Target, a DUF721 domain-containing protein from a Marinimicrobia bacterium (possibly a single domain of it): MSDYLKGTNFKKIKAAINISTAWKNIVGKTIAKNTEIQNFKNGKVTVKTVNPIWRNELIFQKEDLLNRLKKEEPELNIKEIEFR

Starting design, a minibinder of 94 residues: SSFLSRAERRSARRIARKLVRKLDRAFPELVRELERRGGKYSPLLRERREAKREVREAERRSRSGSPAGDEEYVRAAERFARVFSRVYDALEAD

In silico complex, binder last:
């Protein structure tokens, strides 16, 4: 039965949901409302922000946010976070 | 919730709609598998139906132009996604 779920589409959808949930838990509602998890490919999470002020604020915390995402979702092998 | 600008609300709704479409394409196959595995999954099937109903209702209110409707749609899409995650986890564990 685990073979049924090995289709890449289901796994990618699940991963995106997990990352979005973890992100909201880590940064809280206010920051989450001003950000979008835009992509997760090859271990890189891309976060789009609504304006440069939020982008600069999050860049300052980049390593801490990445480490917290890794802790929340260890099986996704998150390696990098990028802010746009 | 009313603190979001009009542009931010439209962006959030667009993202939620993309998510709903992706889930709608993926769910029928998982639903068939849950049905094949039998009655122990009836609660999850009911949760999925309820979450989808909420998405449809919120979509209607959002189409009427209400800012509250946009926010309801985003929340309903997120709940629908969480049901997908629970279905995935249940099938993986079984």

The site centres on a helical stretch near the target's N terminus, where Y4, L5, F10, I13 and I17 offer a largely hydrophobic surface, with M1 and the positively charged K14 alongside. It extends to target E36 on a strand and V50 in a loop.

The binder meets this site with its first and third helices. From helix 1, binder A26, E29 and L30 lie against target F10, E29 and E33 meet target Y4, and K22 rests on target I13. Earlier in that helix, E8 and I15 reach target V50 and E36, respectively. From helix 3, binder A81, F84, Y88 and E92 cover the hydrophobic surface, while S85 and D89 make polar bonds to target K14.

All structures and binding outcomes here are computed predictions, with no experimental measurements behind them.

## Round 1: position 62

The mutation is S to A at position 62, on binder helix 2, where the serine has no lasting contact with the target. Bearing this substitution, the binder is predicted to bind with essentially unchanged strength. The alanine does not engage the target either, which probably explains why losing the hydroxyl matters so little. The starting design remains the running best.

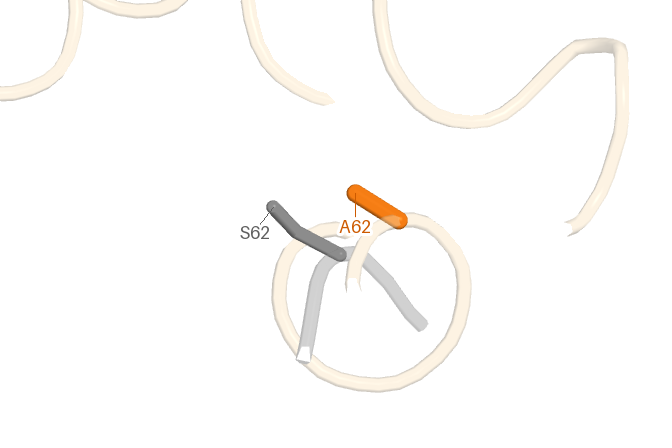
S to A at binder position 62, with the old side chain in gray and the new in orange; target residues, blue in the close-ups, are too distant to appear here. Only one of the repeated predictions is pictured each time, with dashes for its possible hydrogen bonds; the discussion ignores those that don't recur across predictions.

## Round 2: position 92

E to A at position 92 shortens a residue near the end of binder helix 3 that lies against target L5. For this variant, the predicted affinity improves. The alanine only grazes target M1 and L5, so added packing is an unlikely cause. The benefit may come from removing a carboxylate, which prefers to stay hydrated, from beside a hydrophobic side chain. The mutation is carried forward.

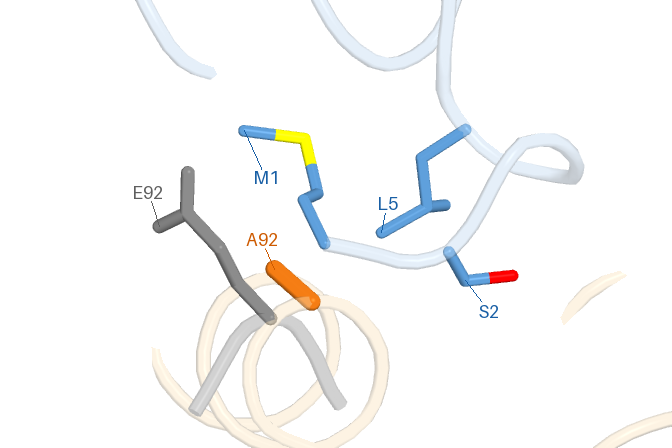
E to A at binder position 92, with target M1, S2 and L5.

## Round 3: position 84

F to Y at position 84 adds a hydroxyl to a helix 3 ring that, in the running best, sits on target I13 and I17. The variant complex is modelled as binding far less tightly than the running best. No reliable arrangement of the two proteins emerges, so the tyrosine's contacts are unknown. A plausible cost is burying a polar group among hydrocarbon side chains with no hydrogen-bond partner. Phenylalanine stays.

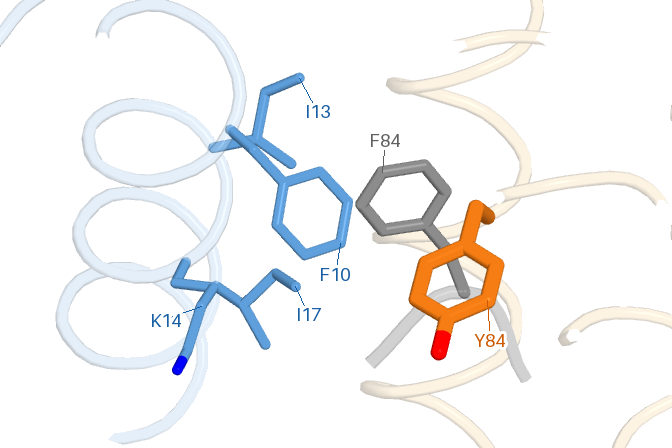
F to Y at binder position 84, with target F10, I13, K14 and I17.

## Round 4: position 81

A to I at position 81 puts a larger, branched side chain on helix 3, where the alanine's methyl group touches target I17. Logged against the running best, predicted binding is far worse. The variant cannot be placed on the target with confidence. Although isoleucine suits a hydrophobic neighbour chemically, the helices may approach too closely here to admit it. The mutation is dropped.

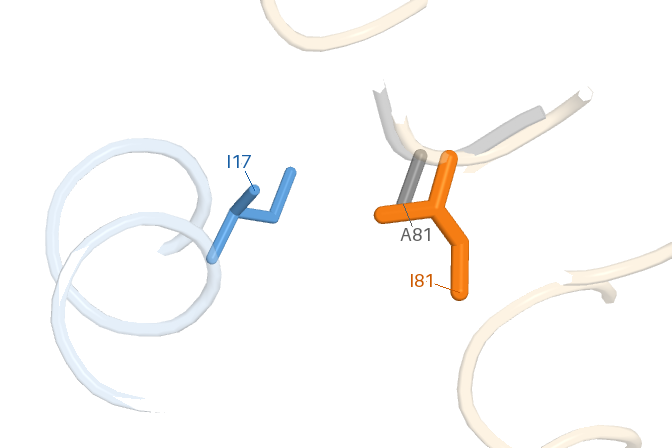
A to I at binder position 81, overlaid on the earlier design's pose beside target I17.

## Round 5: position 33

E to R at position 33 reverses the charge of a helix 1 residue that leans on target Y4. Compared with the running best, this mutation is predicted to reduce affinity sharply. The bound geometry becomes uncertain, leaving no new contacts to read. This part of the target is rich in lysine, so trading an acid for a base may weaken the overall electrostatic fit. Glutamate is retained.

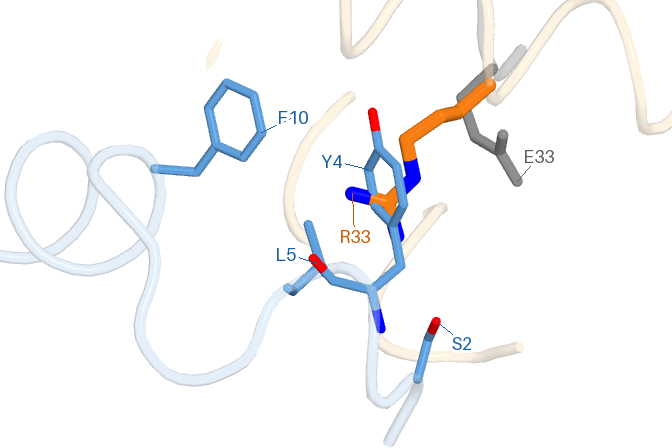
E to R at binder position 33, laid onto the earlier pose with target S2, Y4, L5 and F10.

## Round 6: position 81

A to L at position 81 replaces the alanine facing target I17 with a side chain that branches farther from the backbone than isoleucine does. With this substitution, the binder is expected to bind much less strongly, and it finds no dependable position on the target. Leucine is comfortable in helices, so excess bulk is the simplest inference covering both leucine and isoleucine. Alanine stays.

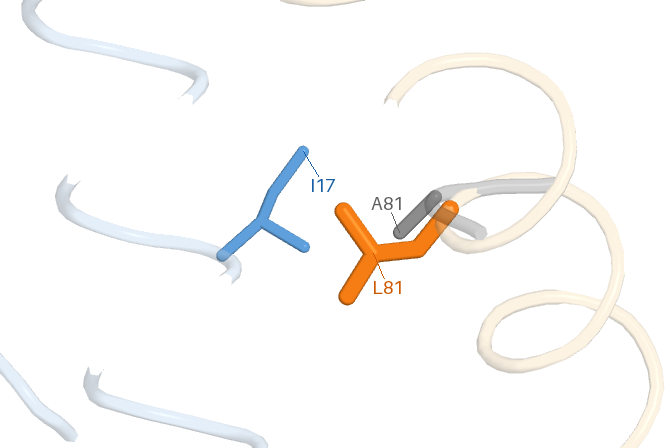
A to L at binder position 81, superimposed on the earlier pose next to target I17.

## Round 7: position 11

S to R at position 11 introduces a long, positive side chain early in helix 1, where the serine touches target V50. For this variant, the computed affinity improves. The arginine keeps the V50 contact and donates a hydrogen bond to the backbone of target K33. Nearby, binder E8 now lies against target K33 and forms a salt bridge with it, while binder R14 pairs with target E36. The arginine's reach seems to secure this edge of the site and help its neighbours find oppositely charged partners. The mutation joins A92 in the running best.

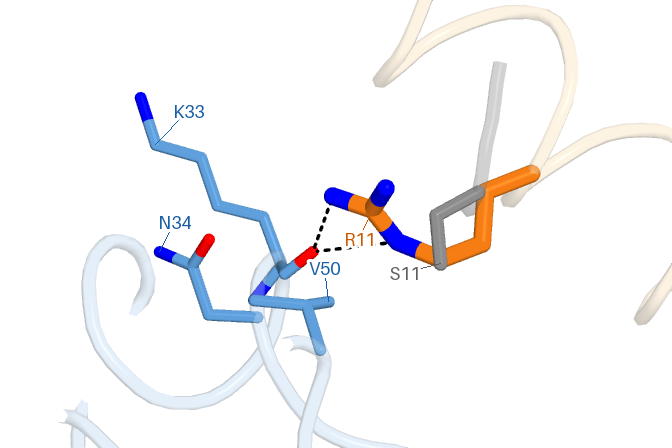
S to R at binder position 11, with target K33, N34 and V50.

## Round 8: position 22

K to R at position 22 keeps the positive charge on a helix 1 residue that rests against target I13. The resulting complex is predicted to bind more tightly than the running best. Arginine rests on the same isoleucine, so the contacts do not explain the gain. Its broad, flat guanidinium group may simply cover that surface better. R22 is carried forward with R11 and A92.

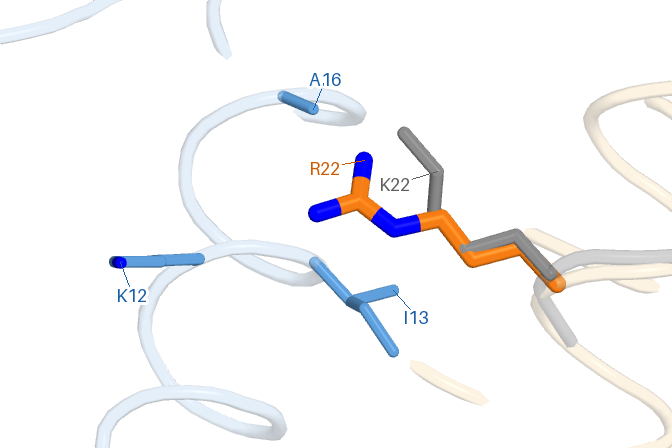
K to R at binder position 22, with target K12, I13 and A16.

## Round 9: position 68

A to E at position 68 adds a negative charge early in helix 3, where the alanine makes no persistent target contact. The prediction goes into the log as roughly equivalent to the running best. The glutamate also stays clear of the target, suggesting that an extra acid does little when placed away from the interface. The mutation is not kept.

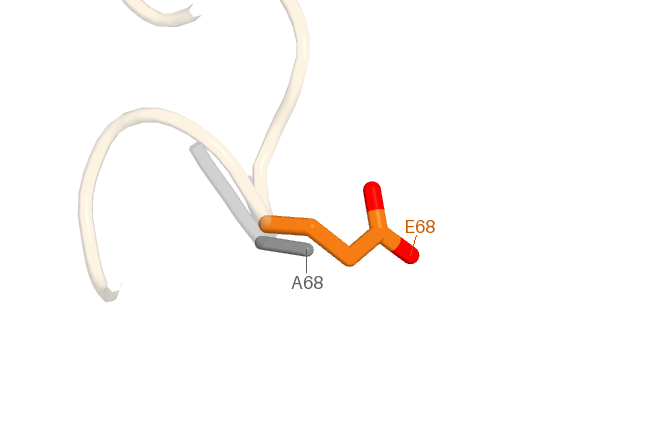
A to E at binder position 68, with no target residue near enough to draw.

## Round 10: position 84

F to A at position 84 removes the ring that now spans target F10, I13 and I17. Relative to the running best, the mutation is predicted to reduce affinity greatly. No trustworthy bound structure results. A methyl group presumably leaves a gap in the middle of the hydrophobic interface, and together with the tyrosine result this suggests a need for both size and nonpolar character. Phenylalanine is retained.

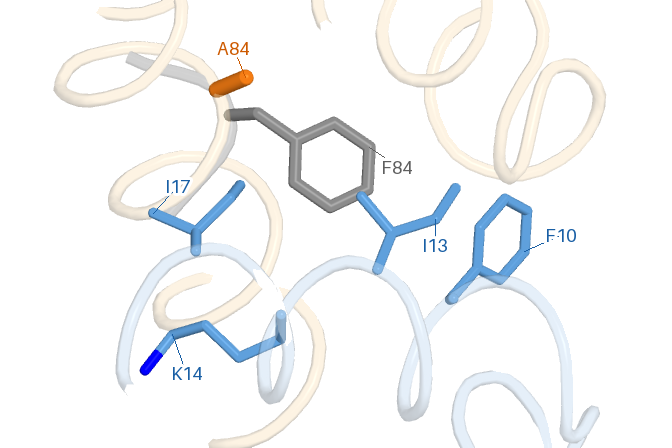
F to A at binder position 84, overlaid on the earlier pose with target F10, I13, K14 and I17.

## Round 11: position 33

E to K at position 33 exchanges the glutamate beside target Y4 for a flexible, positive side chain. Bearing this substitution, the binder is modelled as binding less strongly. The lysine makes no stable target contact. Binder E29 also loses its backbone hydrogen bond with target Y4, and binder F84 loses touch with target F10. Both lysine and arginine fare worse than glutamate here, which points to positive charge as a likely liability. The running best is unchanged.

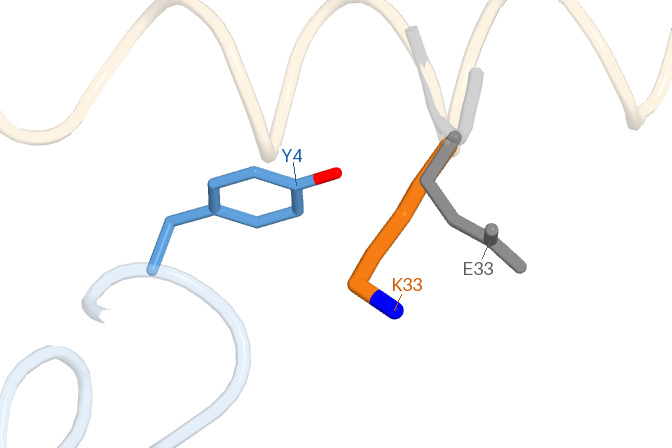
E to K at binder position 33, with target Y4.

## Round 12: position 92

A to Y at position 92 places an aromatic ring where the alanine just brushes target L5. For this variant, the predicted affinity declines. The tyrosine reaches target F10, and binder E29 gains packing and a salt bridge with target K6. However, target Y4 loses its backbone hydrogen bond with binder E29 and its contact with E33, while binder Y88 comes off target L5. The ring appears to displace the target's N-terminal segment, costing more than the new contacts return. Alanine stays.

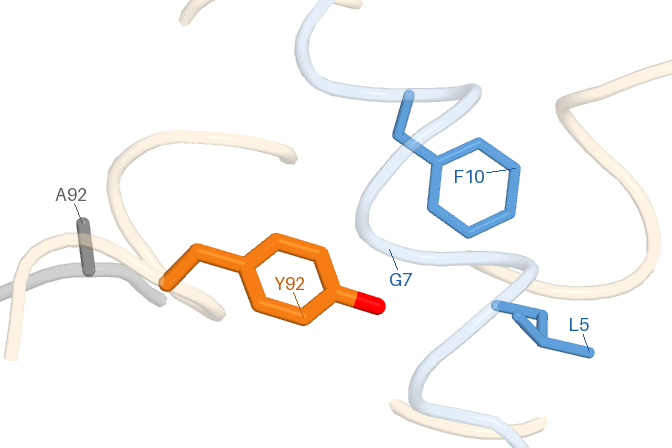
A to Y at binder position 92, with target L5, G7 and F10.

## Round 13: position 91

L to G at position 91 removes a side chain near the end of helix 3 that nestles against target L5. The variant complex is computed to bind far less tightly than the running best, and its geometry is unresolved. Glycine both gives up hydrophobic surface and tends to fray helices, and either effect could be responsible. Leucine is kept.

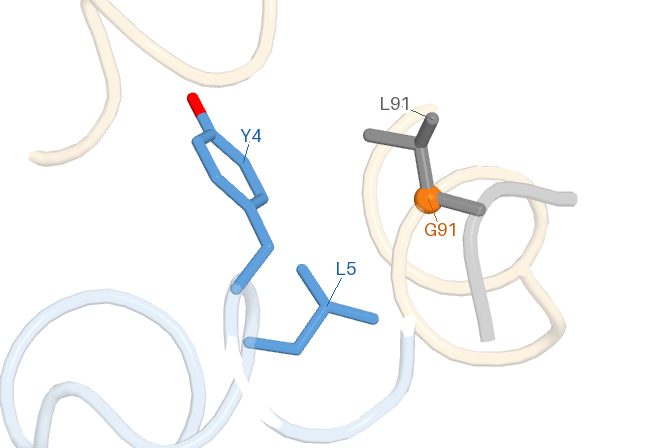
L to G at binder position 91, laid onto the earlier pose with target Y4 and L5.

## Round 14: position 94

D to W at position 94 changes the binder's C-terminal residue, a loop aspartate touching target M1. The log entry for predicted binding, against the running best, is far worse. With no credible placement of the variant, contacts cannot supply a reason. The bulky indole may crowd the target's N terminus, or the lost negative charge may matter. The mutation is discarded.

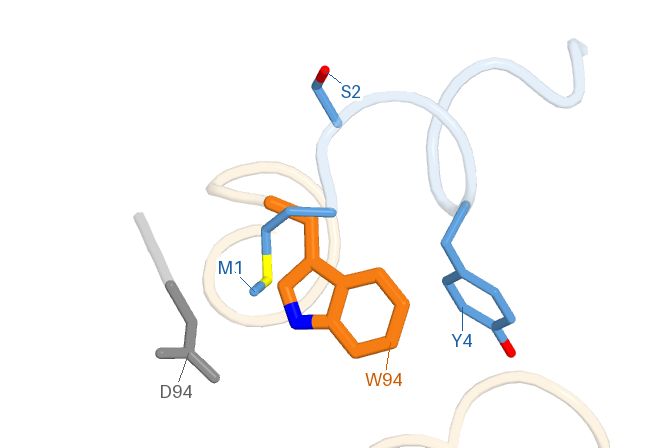
D to W at binder position 94, superimposed on the earlier pose with target M1, S2 and Y4.

## Round 15: position 84

F to P at position 84 puts proline within helix 3, in place of the ring lying across target F10, I13 and I17. Compared with the running best, it is predicted to reduce affinity severely. The binding mode is left undefined. Proline lacks the amide hydrogen a helix needs, so it probably distorts the backbone as well as forfeiting the aromatic packing. Phenylalanine stays.

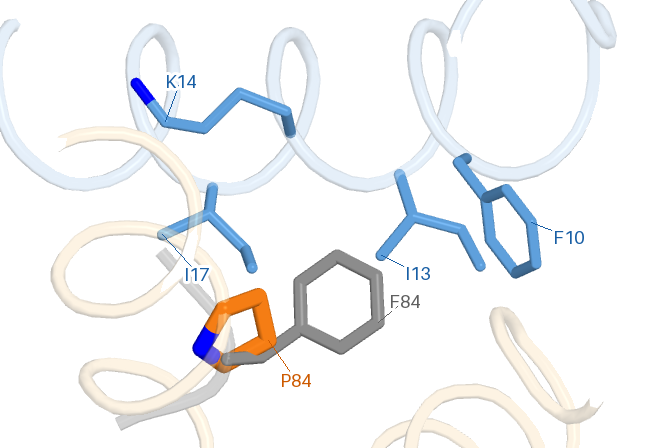
F to P at binder position 84, overlaid on the earlier pose with target F10, I13, K14 and I17.

## Round 16: position 22

R to Y at position 22 swaps the arginine on target I13 for an uncharged aromatic residue. With this substitution, the binder is expected to bind much more weakly, and no convincing complex is obtained. Since lysine and arginine are both accommodated, the position may need a flexible chain that can lie along the isoleucine while keeping its charged tip in water. Arginine is retained.

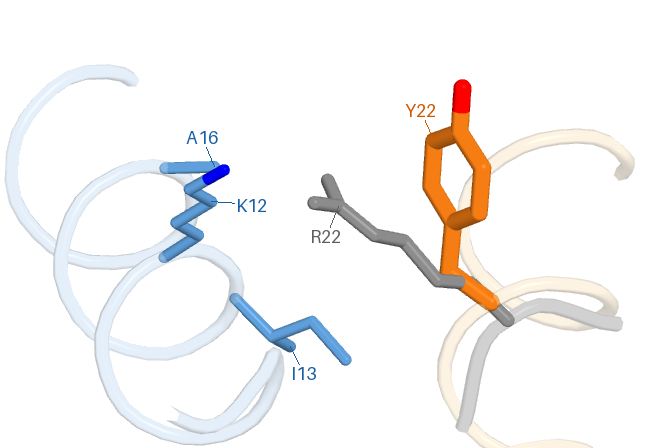
R to Y at binder position 22, with target K12, I13 and A16.

## Round 17: position 30

L to I at position 30 shifts the branch point of a helix 1 side chain that touches target Y4 and F10. For this variant, the predicted affinity holds about steady. The isoleucine keeps F10 but no longer reaches Y4, suggesting that a similarly sized hydrophobic group against F10 is sufficient. The mutation is not carried forward.

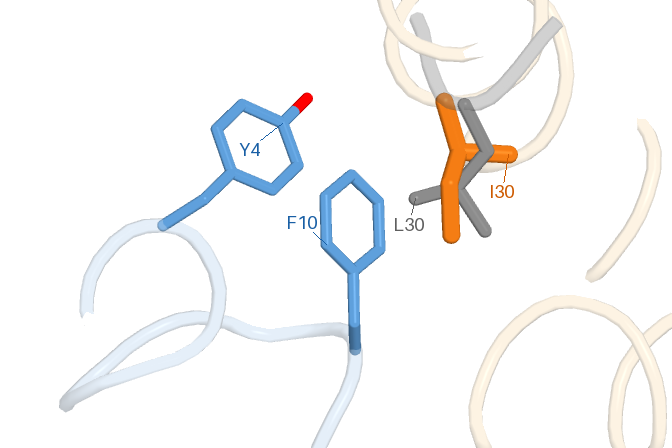
L to I at binder position 30, with target Y4 and F10.

## The overall best design

The best design is the one from round 8, which combines E to A at position 92, S to R at position 11 and K to R at position 22. It is predicted to bind far better than the starting design, and its interface is modelled with confidence.

Final sequence: SSFLSRAERRRARRIARKLVRRLDRAFPELVRELERRGGKYSPLLRERREAKREVREAERRSRSGSPAGDEEYVRAAERFARVFSRVYDALAAD

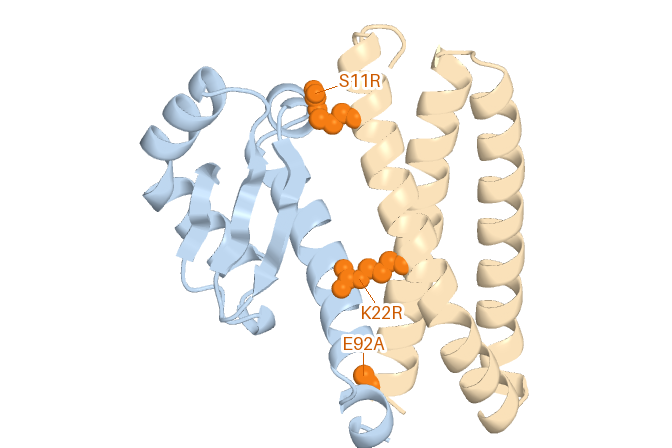
The whole final complex, with the target in pale blue, the binder in pale orange and the side chains that differ from the start as orange spheres.

## What this target wants from a binder

The predictions favor a closely fitted hydrophobic centre. Binder F84 supplies a nonpolar ring over target F10, I13 and I17, a small A81 fits against target I17, and L91 covers target L5. Binder position 30 accepts either leucine or isoleucine against target F10. Binder Y88 also packs broadly across this surface and D89 pairs with target K14, though neither is tested by mutation.

Around that centre, the predictions favor arginine at binder position 11, reaching the backbone of target K33, and at position 22, lying on target I13. Near the target's N terminus they prefer glutamate at binder position 33, alanine at 92 and aspartate at 94. Salt bridges from binder E8, K18 and E78 to target K33, E36 and K24, respectively, complete the modelled rim.

The changes predicted to weaken binding are tyrosine, alanine or proline at binder position 84, extra bulk at 81, positive charge at 33, glycine at 91, and large aromatics at 22, 92 or 94. The mutations away from the interface, at 62 and 68, make little predicted difference.